Mutational analysis of a minibinder against a Streptomyces HTH crp-type domain-containing protein

The target was an HTH crp-type domain-containing protein from Streptomyces.

Target sequence: MTPSPNPEPSRVSDVLSGRRRPEGTLLDGLSLRSRSLMIQLGQTRPYAKGEPLPTGGPDNTVHIVLDGCVSQQRTHFGTSILRFRGPGQVLEEHKLVEPDTPGPTTICLSGTTTLSFPAEALQDLLKQHVVIERRLLTSLETRNRMDERVYSMFKRPPLARVSTLLHHLGATVGVREQGPYGGVRIEGPRQRDLTDALLIGRSSVELALGRLREEGVIHNRYRAIVVRDMAALAEIAERPETRTVKKVTVKKGKKG

Starting binder sequence: MSRENRELIINTYVKLFVQVDQAVQAYKEEVGPDLVSDEEEQALEQAGFDAVDEFIDKLAKKLA

Co-folded model of the target and the binder:
Amino acid sequence: MTPSPNPEPSRVSDVLSGRRRPEGTLLDGLSLRSRSLMIQLGQTRPYAKGEPLPTGGPDNTVHIVLDGCVSQQRTHFGTSILRFRGPGQVLEEHKLVEPDTPGPTTICLSGTTTLSFPAEALQDLLKQHVVIERRLLTSLETRNRMDERVYSMFKRPPLARVSTLLHHLGATVGVREQGPYGGVRIEGPRQRDLTDALLIGRSSVELALGRLREEGVIHNRYRAIVVRDMAALAEIAERPETRTVKKVTVKKGKKG
Amino acid sequence: MSRENRELIINTYVKLFVQVDQAVQAYKEEVGPDLVSDEEEQALEQAGFDAVDEFIDKLAKKLA
Repeated sequence: MTPSPNPEPSRVSDVLSGRRRPEGTLLDGLSLRSRSLMIQLGQTRPYAKGEPLPTGGPDNTVHIVLDGCVSQQRTHFGTSILRFRGPGQVLEEHKLVEPDTPGPTTICLSGTTTLSFPAEALQDLLKQHVVIERRLLTSLETRNRMDERVYSMFKRPPLARVSTLLHHLGATVGVREQGPYGGVRIEGPRQRDLTDALLIGRSSVELALGRLREEGVIHNRYRAIVVRDMAALAEIAERPETRTVKKVTVKKGKKG
Repeated sequence: MSRENRELIINTYVKLFVQVDQAVQAYKEEVGPDLVSDEEEQALEQAGFDAVDEFIDKLAKKLA
């Protein structure tokens, strides 16, 4: 640890001040005035771990996550599709255009704080301020590309896919950890959530996590995964496909 | 830091951020909007937000 554990301004402070998250956020590209208009329109709301967010009915609310990790999940014909959302990301945005359409099941995987807006009030603000509307569109497009990269590279081996997801979670919802090992603590997502997010079998996720632990890249804590080395995790995520190379190499043995 | 303390910091930051913006707008109305340049307004906003950041840093340190 370079400095003592003086808390930096929280990740909430980064979101509100416009500091960039790796994937870009709604507030990131706004002037101070535009951010102030958004913040004044909204209200902070706390949610406990395990608490669902309403997806319809009289609570016609759109949220920006300020702190915490949230899952959004849909089930189609018995298959569960899960996405994680974290600081800076918008929830329930469909209410701005199709309020009667059901949203995904949304559950706070860790203690969560949102900036929450009545959908009609946010619609009115967007009509008045084209720059805010364009930033919202940009943030949703950025999220779409992020989701493809993180969740939809189905042909890559499970180790690479789990590593990509954990790196993403570390960068978005991770908290710098104090202690002899240091690292980035990911609280909220469980192994089951990883299988649902990546649509791979439980044993494949278990094997990938085991490999990452054996290489010293992650370790388990009570109700959390700690990434000891984010750079190593990124490298593993980008590693060339070893299954094809290993199959050829093993049959000929000695590469040479 | 506990989740309760993070919530306190979040709520405090939000309130102070808005109050700085409102104070700058009230100042403009009192002086006359034509008499406060964009450059002066931006400087006042930045000074106010810097003060909020400093206060929040101290609060977070105390609560950690």

All structures and effects on binding described here were computed, and none was measured in an experiment.

(1) The binder mutation Q25Y was predicted to be harmful. Q25, in the first helix, had rested against target R33, but the mutant could not be placed reliably on the target. The rigid aromatic ring may have fitted less easily than a slender, flexible side chain. The starting design remained the incumbent, the best design so far.

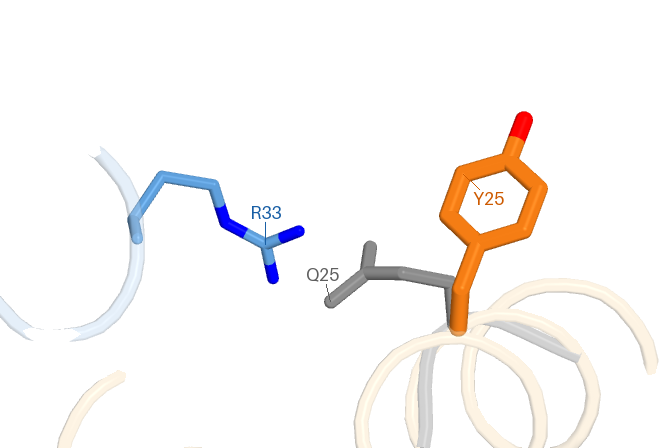
Q25Y overlaid on the earlier pose, with the old side chain in gray, the new one in orange and target R33 in blue. Only one of the repeated predictions is pictured each time, with dashes for its possible hydrogen bonds; the discussion ignores those that don't recur across predictions.

(2) With D21T, predicted affinity fell. Binder D21 had formed a salt bridge with target R33 and hydrogen bonds to target S36 and Q40. The mutant gave no dependable complex, but threonine, uncharged and branched near the backbone, presumably could not sustain this polar network. Aspartate was kept.

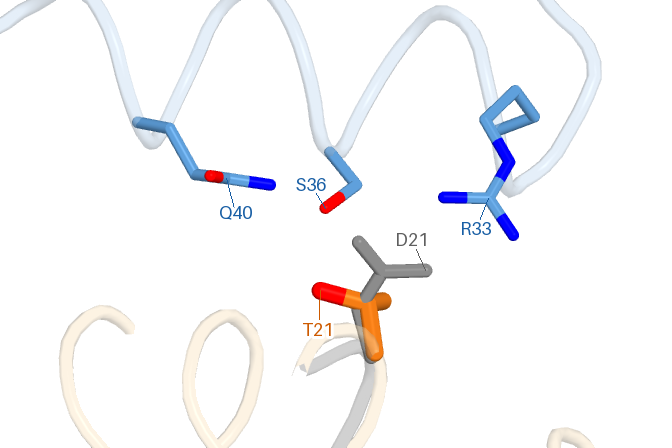
D21T overlaid on the earlier pose, with target R33, S36 and Q40.

(3) The double mutant N11R/E41R was predicted to bind more weakly and was set aside. Binder N11 had hydrogen-bonded to target T44, whereas E41, in the second helix, had no lasting contact. Loss of that bond was a plausible cause, but the mutant's placement was uncertain and neither mutation was tested alone.

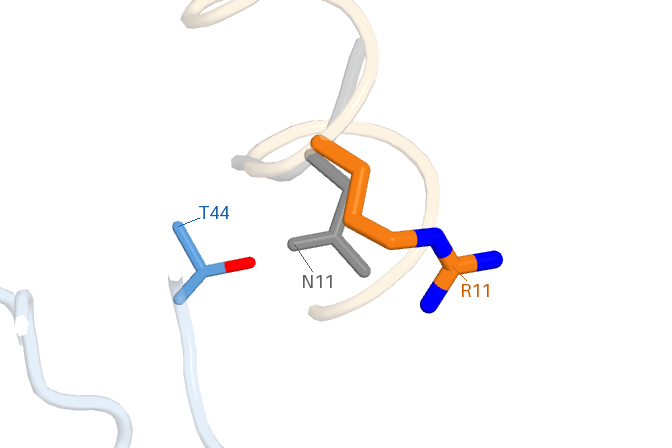
N11R, shown with target T44.

(4) A64K left predicted affinity about the same. The binder's terminal alanine had made no persistent contact with the target, consistent with a minor role, although the mutant's position on the target could not be established. The incumbent stood.

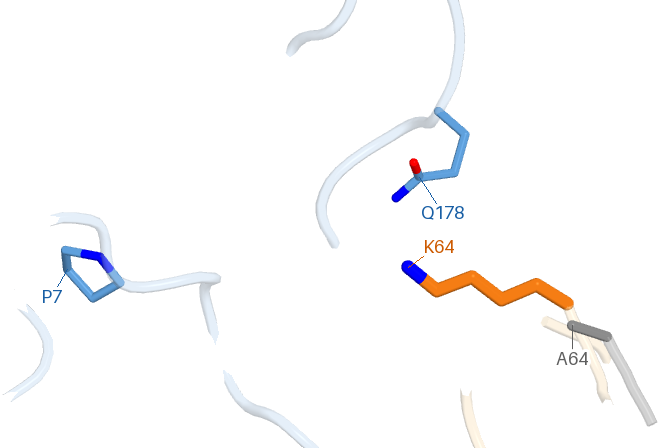
A64K, shown with target P7 and Q178.

(5) With R6Y, the modelled interface improved greatly. The arginine, early in the first helix, had formed a salt bridge with target D67. The tyrosine instead lay against P7 and P9 in a target loop and hydrogen-bonded to T113 in a target strand. The binder also shifted: its M1, I9 and I10 gained contact with target P9, while its R3 left target G111 and its I10 left target T113. Proline rings pack well against aromatic side chains, so this new nonpolar cluster probably outweighed the lost charge pair. The mutant became the incumbent.

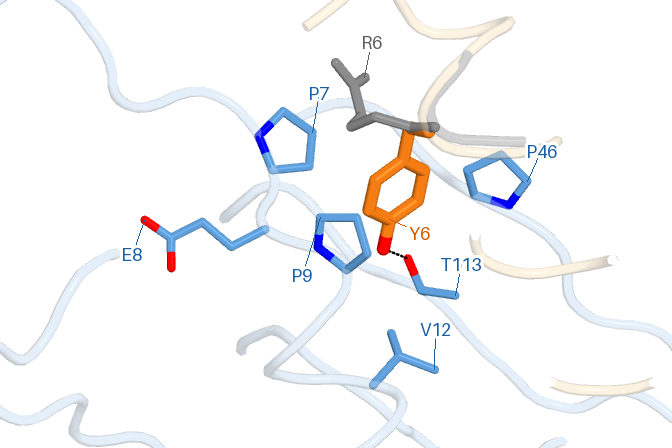
R6Y, with the old binder overlaid on the new pose, among target P7, E8, P9, V12, P46 and T113.

(6) E7L was predicted to be harmless but offered no advantage, and it was not retained. Glutamate and leucine both lay against target P46, which binder R3 now also packed against. Apparently the glutamate's aliphatic stem already served this contact about as well as a fully nonpolar side chain.

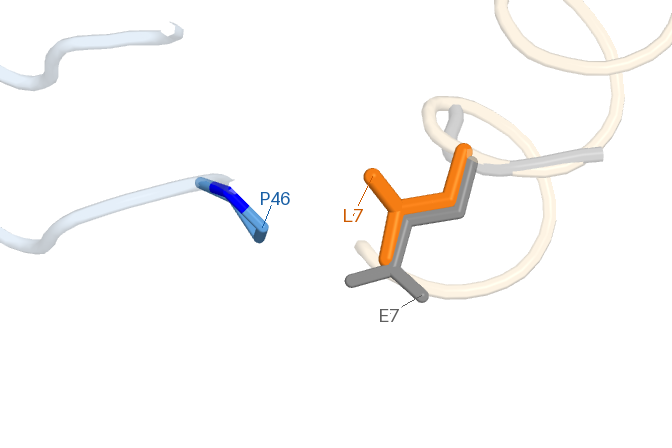
E7L, shown with target P46.

(7) When Y6F and D21Q were combined, the modelled interface deteriorated. Phenylalanine still met target P7 and P9 but, lacking a hydroxyl, lost the hydrogen bond to target T113. Glutamine touched target L32 and S36 without reproducing the salt bridge to R33 or the hydrogen bond to S36. Binder F17 also exchanged target R35 and S36 for target S17. The polar losses at either position could have been responsible, and neither mutation was kept.

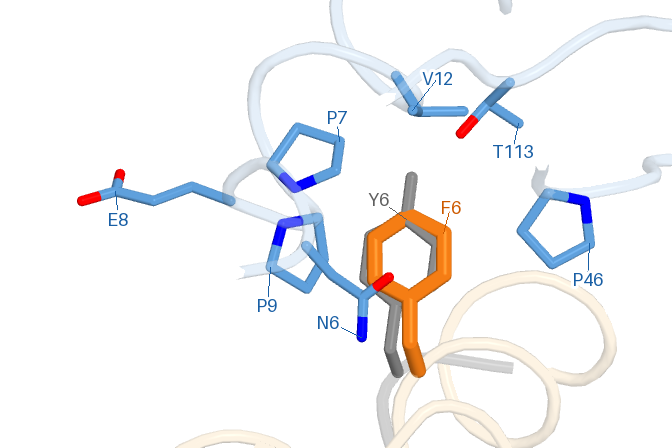
Y6F among target N6, P7, E8, P9, V12, P46 and T113.

(8) Predicted affinity fell sharply for F17L/E45Q, which was discarded. Binder F17 had spanned L32, R35, S36 and I39 along a target helix, and binder E45 had also touched target L32. No reliable arrangement emerged for the mutant. Leucine may have been too small to cover the ring's footprint, but its effect could not be separated from that of E45Q.

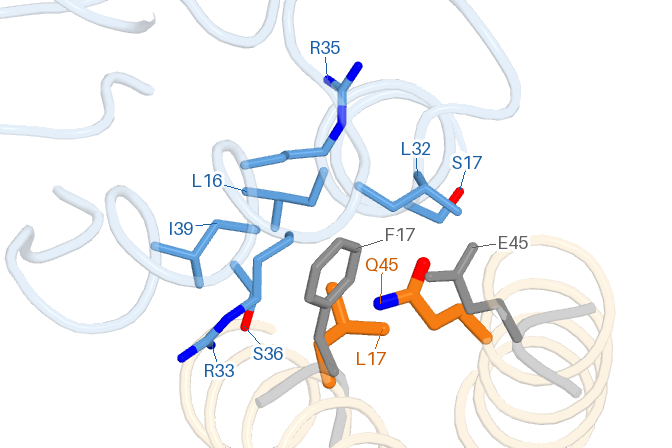
F17L and E45Q, with target L16, S17, L32, R33, R35, S36 and I39.

(9) The R3V mutant was predicted to bind more weakly. In the incumbent, binder R3 hydrogen-bonded to the backbone of target P46, whereas valine made no stable contact, probably because it is short and nonpolar. A new hydrogen bond from binder Y13 to the backbone of target S13 evidently did not compensate, and arginine stayed.

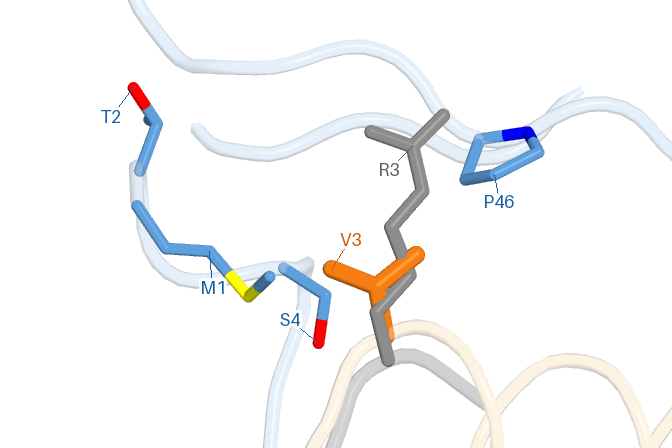
R3V, shown with target M1, T2, S4 and P46.

(10) Together, E7M and V14L were predicted to be helpful, and both were carried forward. Methionine preserved the contact with target P46. Where V14 had touched only target I39, leucine also reached target L16 and T44. Binder R3 gained packing against target P46, and binder I10 lost contact with target T44. Better filling of a largely nonpolar patch by leucine would explain the result, though no mutant isolated either change.

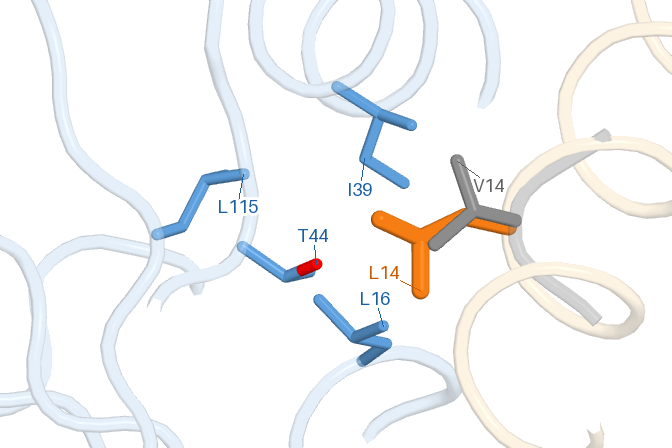
V14L among target L16, I39, T44 and L115.

(11) I9V made little difference to the modelled interface. Both side chains sat against target P9, suggesting that the extra carbon of isoleucine was dispensable. The incumbent was unchanged.

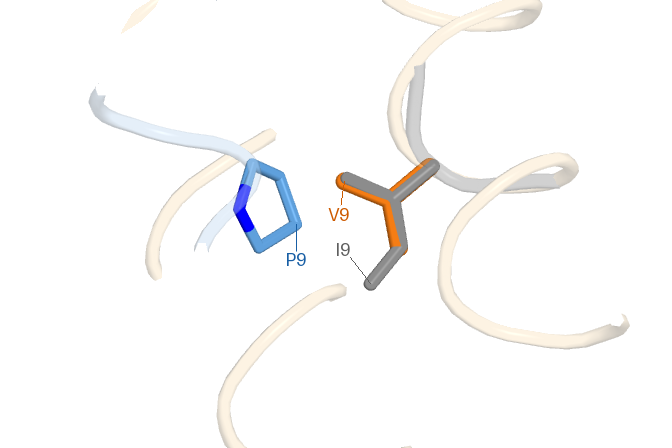
I9V, shown with target P9.

(12) Predicted affinity held steady with Q22K, which was not adopted. Glutamine and lysine each only grazed target Q40, so the added charge probably had little to act on. Binder Y6 gained packing against target T113 without evident benefit.

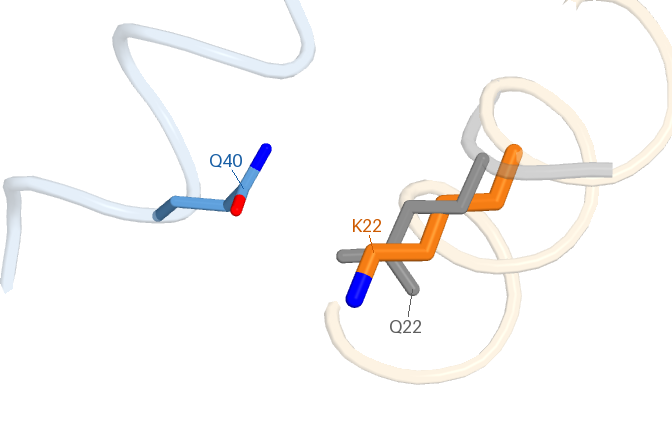
Q22K, shown with target Q40.

(13) The V20I mutant was predicted to bind about as tightly as the incumbent. Either residue merely brushed target L32, and the position seemed too peripheral for a slightly larger side chain to matter. Valine was retained.

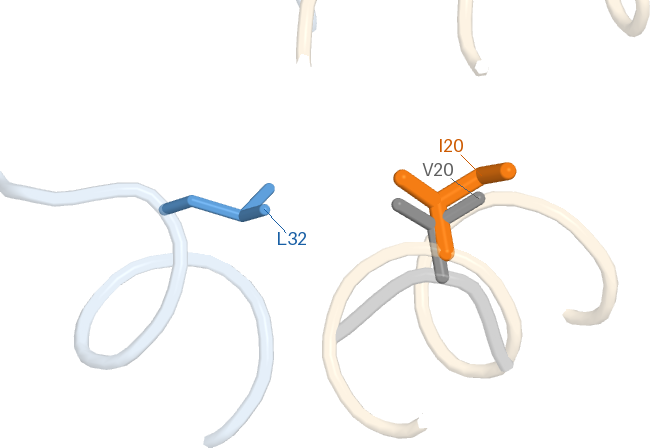
V20I, shown with target L32.

(14) With F49L, predicted affinity rose, and the mutant became the incumbent. The phenylalanine, in the binder's second helix, had leaned on target L32; leucine kept this contact and added target S17. The smaller, more adaptable side chain may have settled between the two more comfortably than a flat ring.

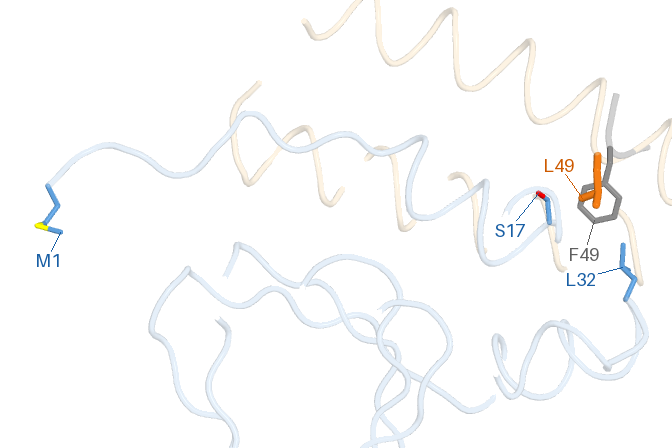
F49L, shown with target M1, S17 and L32.

(15) Q25E was predicted to be neutral and was not carried forward. Like glutamine, glutamate lay against target R33, and no salt bridge appeared despite their opposite charges. Taken with Q25Y, this suggested that shape mattered more than charge here.

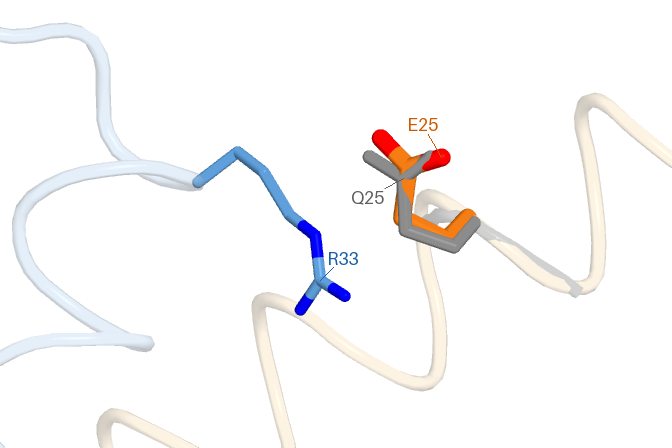
Q25E, shown with target R33.

The best design overall carried R6Y, E7M, V14L and F49L. Its interface was modelled with confidence, and it was predicted to bind far more tightly than the starting design.

Final binder sequence: MSRENYMLIINTYLKLFVQVDQAVQAYKEEVGPDLVSDEEEQALEQAGLDAVDEFIDKLAKKLA

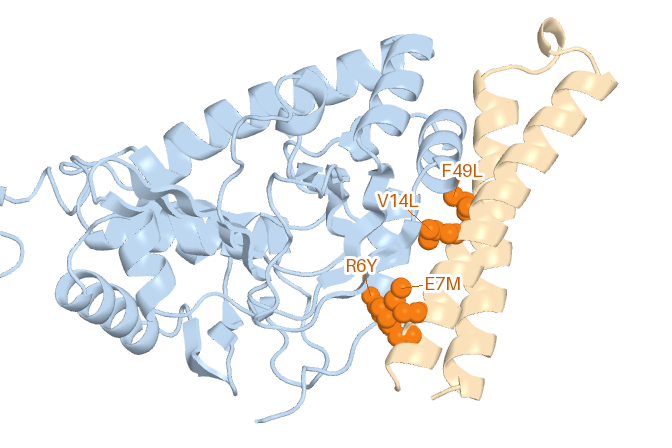
The whole final complex, with the target in pale blue, the binder in pale orange and the side chains that differ from the start as orange spheres.

The predictions favored a binder whose first helix carried most of the interface. At one end, they preferred tyrosine at position 6, with its ring against target P7 and P9 and a hydrogen bond to target T113, and a long arginine at position 3 to reach target P46. In the middle, the favored design covered target L16 and I39 with hydrophobic side chains: phenylalanine at 17 and leucine at 14, the latter introduced with methionine at 7. Binder N11 added a hydrogen bond to target T44. At the other end, aspartate was preferred at 21, engaging target R33 and S36, while on the second helix leucine outperformed phenylalanine at 49.

Binder positions 9, 20 and 22 tolerated the modest changes tried. The predictions argued against valine at 3, threonine at 21 and a bulky tyrosine at 25. On the evidence of double mutants only, they also discouraged removing the hydroxyl at 6, placing arginine at 11 or shrinking the side chain at 17.